An antibody Fv against a molybdopterin synthase sulfur carrier

The target is the sulfur carrier subunit of molybdopterin synthase from Thalassotalea, or possibly one domain of it.

Target sequence: MAETITIKFFASLREQLDCQDLTLELTQEMKSVQDVKLAIVKRHPNWADALEQSKLLSAVNHNMVSSDHAIAPNDEIAFFPPVTGG

Starting Fv: VH: EVQLVESGPALVKPTQTLTLTCSFSGFSLSSGPVAVSWIRQPPGKALEWLALILIVEGKDYITYSSSLKTRLTISKDTSKSQVVLTMTNMDPVDTATYYCARTPEELIPLGGPLDLWGRGTLVTVSS VL: QPVLTQPPSASGTPGQRVTISCSGSSSNLENNDVSWYQQVPGTAPKLLIYGDDERPSGVPDRFSGSKSATSASLAISGLQSEDEADYYCAALIYEDLTELVFGGGTKLTVL

Folding the sequences together gives this model.
């Protein structure tokens, strides 16, 4: 089997993208959380505004991380939106 | 009304593991999202943040103070509306008042402001 | 570890305006929102300011916040005796870790 990673979208981000989760094949280009975001946007250009927000939060395997955090096969990566209003 | 209450031992011996519980009333940890932090304050000294758990749709996402990371574990018990902090290898310098505090959904991206605090619980580590 | 530096003390007389500073590196403050807390001795801290300059409901408008690239400020106008307390700034640090960092605190005395 090809090596994969799992992506989860939460709260208003999930609703904005109409997508709860996504599985990606891990490529040599995908070294960090930031690289994963770029790969997702390449496949879904209409998601760019949501995924390129400056205060988007991310986690890897249930640990909150920065965008330069390294990724590995079978990692679960979660994204959380900035505040969507009260 | 929403409240947080810390509970745990008042006295701990050096090298023992401290377990603290933050109990919530007036809201559910399964409604989301919410973040809960633990903060400590040694007597007469500054506030020190220890750990955060972000709870989203019944799942948790965690970060720890980098200086204390190897000694800390934070978790939730949704059925009891509780967040639990465990700190290993206690030392007299760890004597402090320990607080839990929350960040509601609307404030999470704004630097994690803590809009509601428990009253705190004093933990003394004696020789 | 990132450090937020506050003066250890400040003072003023009733009716005066006082300012408490909170200094950090530009990478720690420019892109990170600052919050401020009031702690009356013997009590838990209370949120005064979030998002650099926003007041929660119930906080008087004589408390205000501002931020520049390397410094944040809490200003208290119309100083009152009940404002005597410790004041802490805090910021969430994004660069390497998602940690909340508190300043060292400022003890405000009302003369």
């Amino acid at each position: 089997m090809a090596e994969t990673i799992t992506i989860k979208f939460f709260a208003s981000l999930r609703e904005q993208l109409d997508c709860q989760d996504l599985t990606l094949e891990l490529t040599q280009e995908m070294k960090s959380v930031q690289d994963v975001k770029l790969a997702i946007v390449k496949r879904h250009p209409n998601w760019a505004d949501a995924l390129e927000q400056s205060k988007l939060l991310s986690a890897v395997n249930h640990n909150m991380v920065s965008s330069d955090h390294a990724i590995a096969p079978n990692d679960e990566i979660a994204f959380f939106p900035p505040v969507t209003g009260g | 009304e929403v409240q947080l209450v810390e509970s745990g031992p008042a006295l701990v011996k050096p090298t023992q593991t401290l377990t603290l519980t933050c109990s919530f009333s007036g809201f559910s940890l399964s409604s989301g999202p919410v973040a809960v932090s633990w903060i400590r304050q040694p007597p007469g000294k500054a506030l020190e943040w220890l750990a955060l758990i972000l709870i989203v749709e019944g799942k948790d996402y965690i970060t720890y103070s980098s200086s204390l990371k190897t000694r800390l574990t934070i978790s939730k018990d949704t059925s009891k509306s509780q967040v639990v902090l465990t700190m290993t290898n206690m030392d007299p310098v760890d004597t402090a008042t320990y607080y839990c505090a929350r960040t509601p959904e609307e404030l999470i991206p704004l630097g994690g402001p803590l809009d509601l605090w428990g009253r705190g619980t004093l933990v003394t580590v004696s020789s | 570890q990132p450090v937020l530096t506050q003066p250890p003390s400040a003072s003023g007389t009733p009716g005066q305006r006082v300012t408490i500073s909170c200094s950090g590196s530009s990478s720690n403050l420019e892109n990170n929102d600052v919050s401020w807390y009031q702690q009356v001795p013997g009590t838990a801290p209370k949120l005064l300011i979030y998002g650099d300059d926003e007041r929660p409901s119930g906080v008087p408008d004589r408390f205000s916040g501002s931020k520049s690239a390397t410094s944040a400020s809490l200003a208290i106008s119309g100083l009152q005796s009940e404002d005597e307390a410790d004041y802490y700034c805090a910021a969430l640090i994004y660069e390497d870790l998602t940690e909340l960092v508190f300043g060292g605190g400022t003890k405000l005395t009302v003369l």

The site is a largely hydrophobic strand surface bearing target Phe10, Ala59, Ala78 and Phe80. Around it lie Arg14, Lys55, the loop containing His62 and Met64, and the C-terminal tail. In the starting model, heavy CDR-H2 covers the strands, CDR-H3 meets the tail, and the light chain reaches Lys55 and Met64. Residues are numbered sequentially along each chain.

All structures and binding effects here come from computation, not experiment. Each step is compared with the baseline, the best design up to that point.

The first step, heavy Y61H, is predicted to impair binding severely. The tyrosine lies against target Phe10, Ala59, His62, Met64, Ala78 and Phe80, whereas the histidine variant cannot be placed reliably. A smaller, more polar ring probably suits this hydrophobic surface poorly.

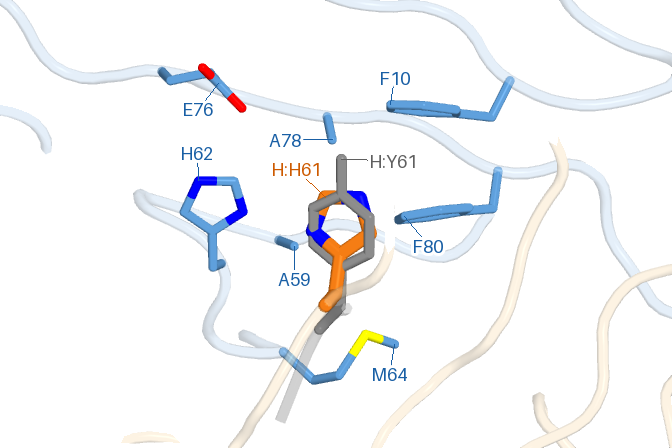
Heavy Y61H near target Phe10, His62, Met64 and Phe80, with the old side chain gray, the new one orange and target residues blue. Dashes in these pictures mark polar contacts in a single prediction; the description keeps to bonds found in a majority of the models.

Heavy E106K ranks about the same as the baseline. Glutamate and lysine alike only graze target Val83, so this CDR-H3 side chain seems too peripheral for a charge reversal to matter.

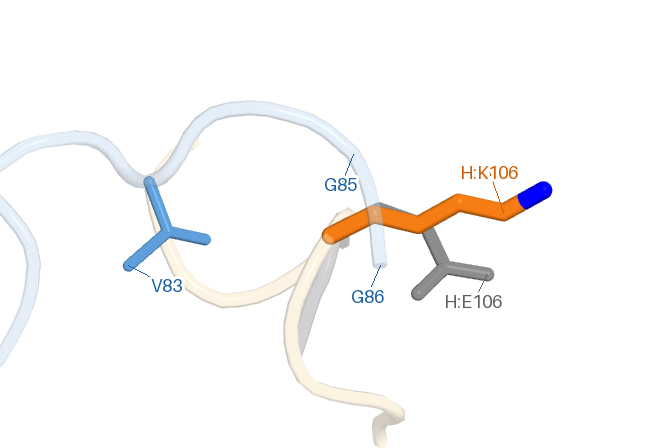
Heavy E106K near target Val83, Gly85 and Gly86.

With heavy P109L, predicted binding is essentially unchanged. The proline rests on target Pro82 and Val83, while leucine keeps Pro82 and trades Val83 for Leu57 and Pro81. Light Thr98 also picks up target Val65. One set of nonpolar contacts appears as good as the other, and the proline stays.

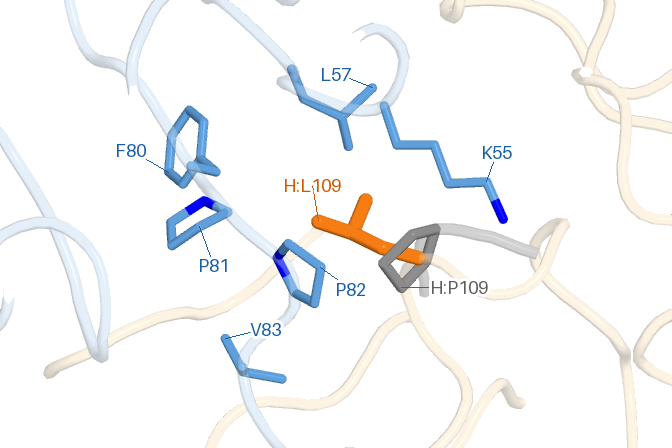
Heavy P109L with target Leu57, Pro81, Pro82 and Val83.

Light T98I, in CDR-L3, is predicted to bind more tightly. Threonine touches target Met64, and isoleucine reaches both Met64 and Val65. Replacing a hydroxyl with hydrocarbon plausibly suits these nonpolar neighbors. Light Asp96 also gains backbone hydrogen bonds with target Ser66 and a contact with His69, so part of the benefit may come from a better-seated loop. Ile98 joins the baseline.

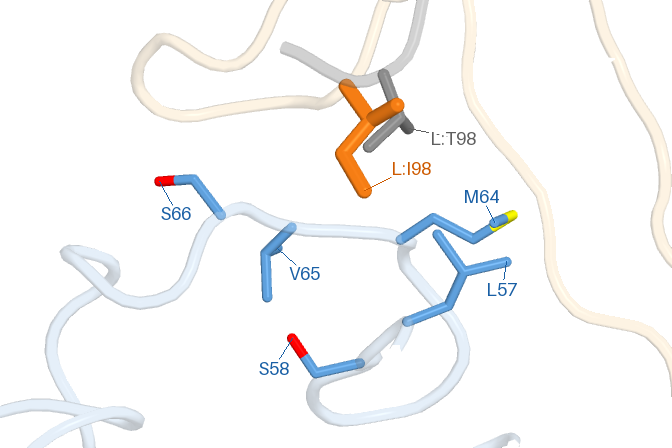
Light T98I beside target Met64, Val65 and Ser66.

Heavy Y61L is expected to be a much weaker binder. Leucine keeps the tyrosine's contacts with target Ala59, His62, Met64 and Phe80 but loses Phe10 and Ala78. Hydrophobicity alone apparently falls short; like histidine, leucine lacks the reach of the tyrosine ring.

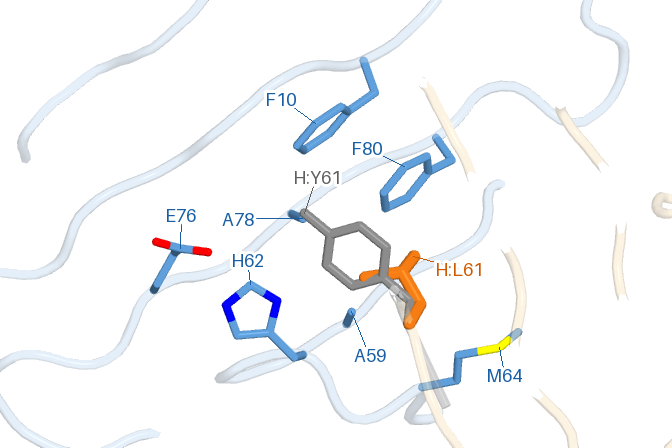
Heavy Y61L among target Phe10, Ala59, Met64, Ala78 and Phe80.

Heavy E57R ranks far worse. The glutamate lies against target Phe10, hydrogen-bonds to the Ala11 backbone and forms a salt bridge with Arg14. The arginine variant has no dependable docking model, but putting a positive charge where Arg14 had an acidic partner is a likely cause.

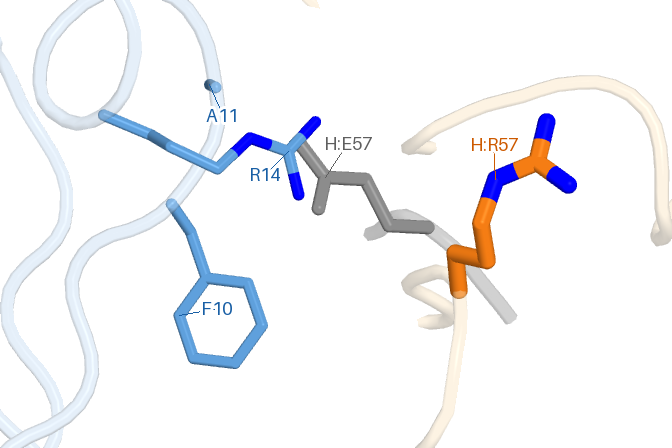
Heavy E57R with target Phe10, Ala11 and Arg14.

The next step, heavy L52K, is greatly inferior by the score. Leu52 sits against target Met64, and with lysine the binding arrangement becomes uncertain. A charge is probably costly in this nonpolar spot, and it might also disturb the packing of CDR-H2 itself.

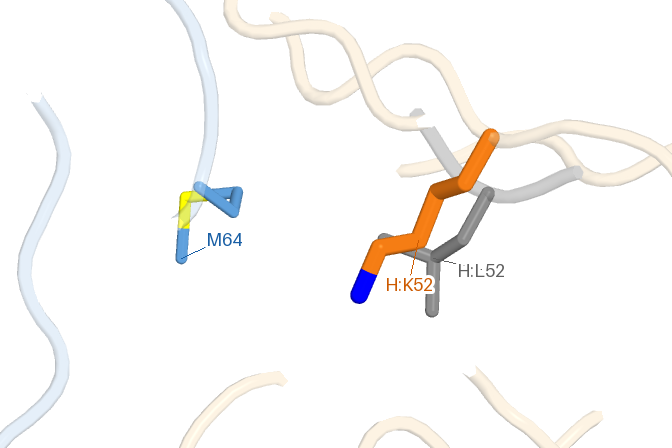
Heavy L52K next to target Met64.

For heavy V56N, the prediction is much weaker binding. Valine nestles against target Phe10 and Phe80, while the asparagine variant yields no trustworthy complex. The side chains are similar in size, which points to polarity: the phenylalanines offer an amide little in return for the water it would shed.

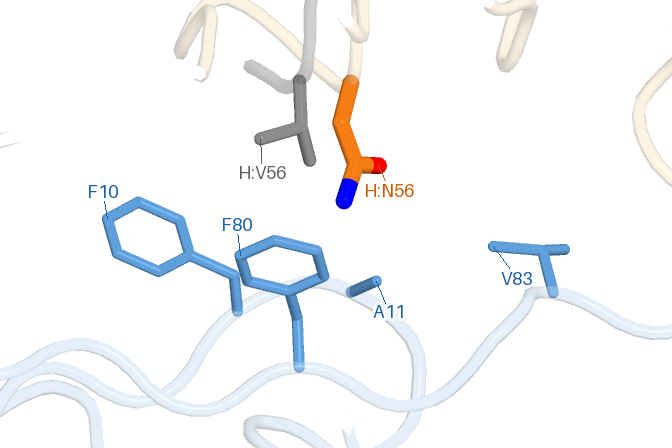
Heavy V56N near target Phe10, Ala11, Phe80 and Val83.

Heavy L107S is predicted to improve binding. The leucine makes no consistent contact with the target, and serine only brushes Thr84. Elsewhere, light Tyr94 comes against target Ser66. These small changes do not clearly explain the gain, though shedding an unused hydrophobic side chain may let CDR-H3 settle differently. Ser107 is carried forward.

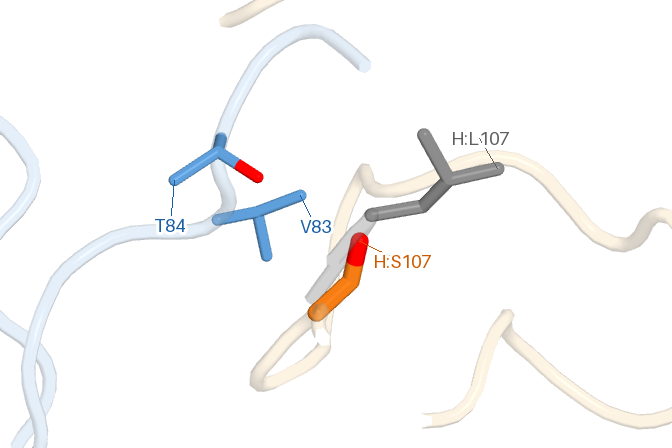
Heavy L107S near target Val83 and Thr84, with the old binder laid onto the new pose.

Light Y94R is superior by the score. The tyrosine leans on target Ser66, whereas arginine lies along Lys55 and hydrogen-bonds to the backbone of Lys55 and Leu56. Its long side chain and guanidinium group are well suited to reaching backbone carbonyls, which probably outweighs the nearby positive charge of the lysine. The baseline now includes Arg94.

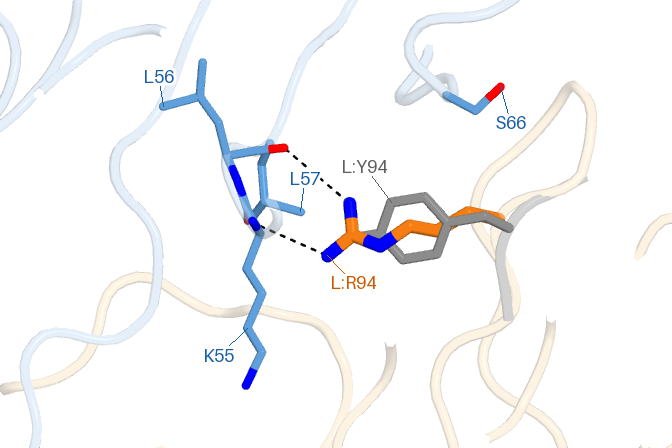
Light Y94R with target Lys55, Leu56, Leu57 and Ser66.

Heavy I108F makes little difference to predicted binding. Isoleucine contacts target Pro81, and phenylalanine adds Phe80 and Thr84. There is evidently room for a ring by the tail, but the extra contact brings no clear benefit, so Ile108 remains.

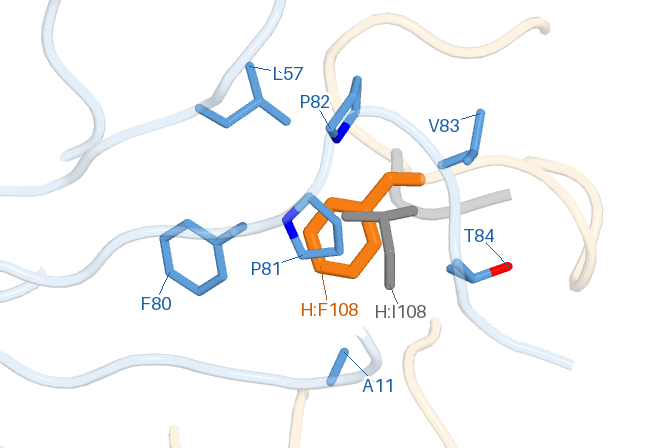
Heavy I108F beside target Phe80, Pro81 and Thr84.

Heavy Y61T is predicted to bind far more weakly. Threonine touches only target Asn63 and Met64, giving up the tyrosine's hold on Phe10, Ala59, His62, Ala78 and Phe80. A new contact between heavy Pro33 and target Thr84 does not compensate. As with histidine and leucine, the side chain seems too small to cover the patch.

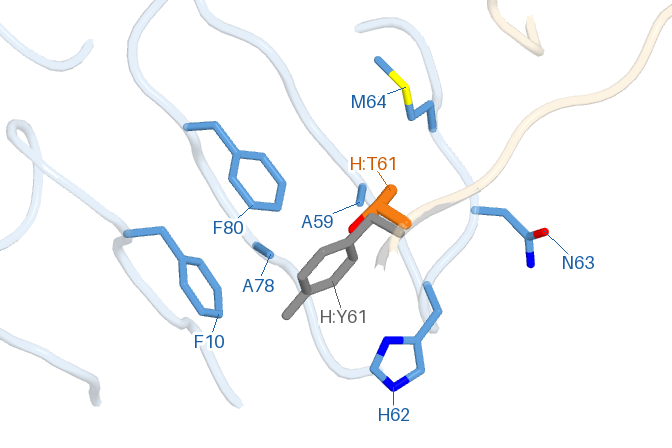
Heavy Y61T with target Phe10, His62, Asn63, Met64 and Phe80.

Heavy E106G ranks level with the baseline. By now the backbone of Glu106 hydrogen-bonds to target Thr84, and glycine keeps no lasting contact. Together with the lysine result, this suggests that neither the side chain nor that bond contributes much. The glutamate is retained.

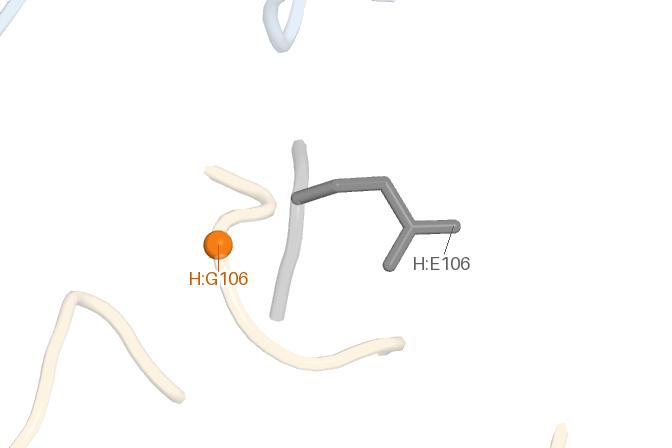
Heavy E106G, with the old binder laid onto the new pose and no target residue close enough to draw.

Heavy I108T is neither superior nor inferior by the score. Threonine gives up the isoleucine's contact with target Pro81 and only skims Val83 and Thr84. Since a large aromatic and a small polar residue both pass without effect, this position appears to carry little of the interface. The baseline keeps isoleucine.

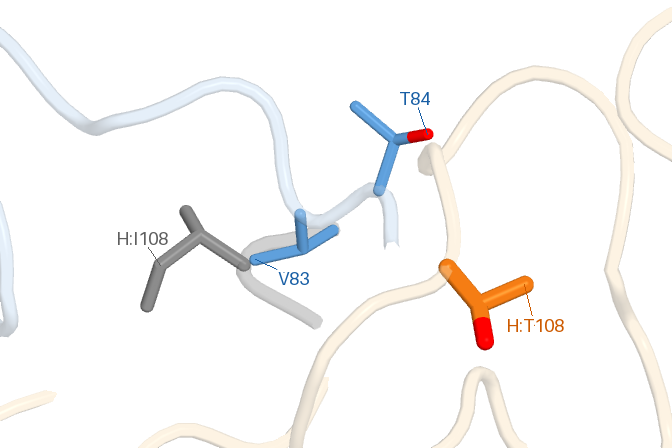
Heavy I108T near target Val83 and Thr84, with the old binder laid onto the new pose.

Light N31S, in CDR-L1, leaves the ranking about where it was. Asparagine has only a glancing contact with target Lys55, and serine has no persistent one. There was probably little to lose, and the mutation is not adopted.

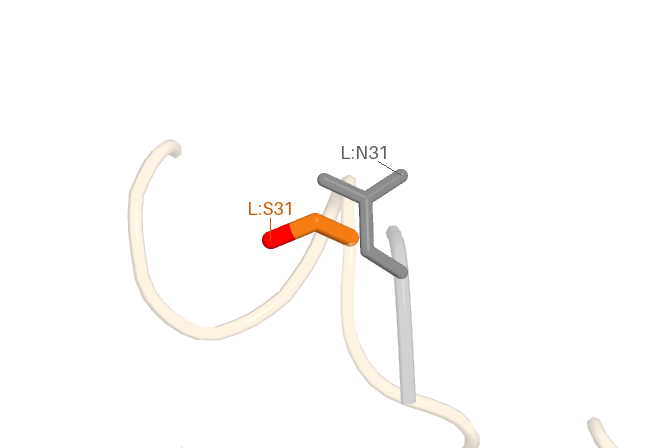
Light N31S, with no target residue close enough to draw.

Heavy E57R, tried on the updated baseline, is again expected to be a much weaker binder. Arginine holds no stable contact with the target, so the glutamate's interactions with Phe10, Ala11 and Arg14 are all lost. The gains made elsewhere do not rescue it, consistent with a need for an acid opposite Arg14.

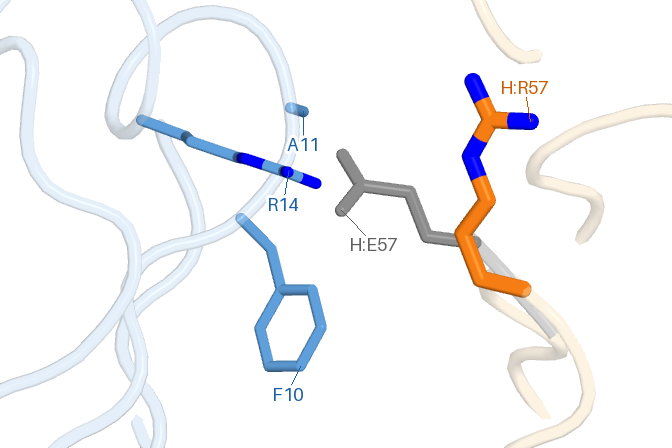
Heavy E57R on the updated baseline, with target Phe10, Ala11 and Arg14.

The best design carries light T98I, heavy L107S and light Y94R. It ranks far better than the starting Fv, and its interface is modelled with confidence.

Final Fv: VH: EVQLVESGPALVKPTQTLTLTCSFSGFSLSSGPVAVSWIRQPPGKALEWLALILIVEGKDYITYSSSLKTRLTISKDTSKSQVVLTMTNMDPVDTATYYCARTPEESIPLGGPLDLWGRGTLVTVSS VL: QPVLTQPPSASGTPGQRVTISCSGSSSNLENNDVSWYQQVPGTAPKLLIYGDDERPSGVPDRFSGSKSATSASLAISGLQSEDEADYYCAALIREDLIELVFGGGTKLTVL

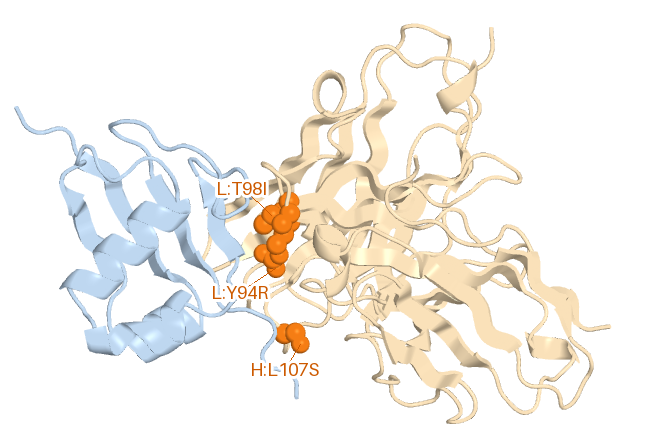
The whole final complex, with the target pale blue, the binder pale orange and the side chains that differ from the start as orange spheres.

The predictions favor a binder anchored by heavy CDR-H2. Heavy position 61 calls for a large aromatic, here tyrosine, spanning the surface from target Phe10 and Phe80 to Met64. Nonpolar side chains are favored at heavy 56, against the phenylalanines, and heavy 52, by Met64, with an acid at heavy 57 facing Arg14. The model also retains heavy Leu54 against target Met64 and Phe80, backbone bonds from heavy Ile62 to target His62 and Met64, and a salt bridge from light Asp33 to target Lys55, though no step tests these.

Around that core, the predictions favor isoleucine at light 98 against target Met64 and Val65, arginine at light 94 to reach the backbone of Lys55 and Leu56, and serine over leucine at heavy 107. Heavy 106, 108 and 109 and light 31 tolerate the mutations tried without gaining from them. What they argue against is shrinking heavy Tyr61, bringing polar or charged groups onto the hydrophobic patch, and setting a positive charge opposite target Arg14.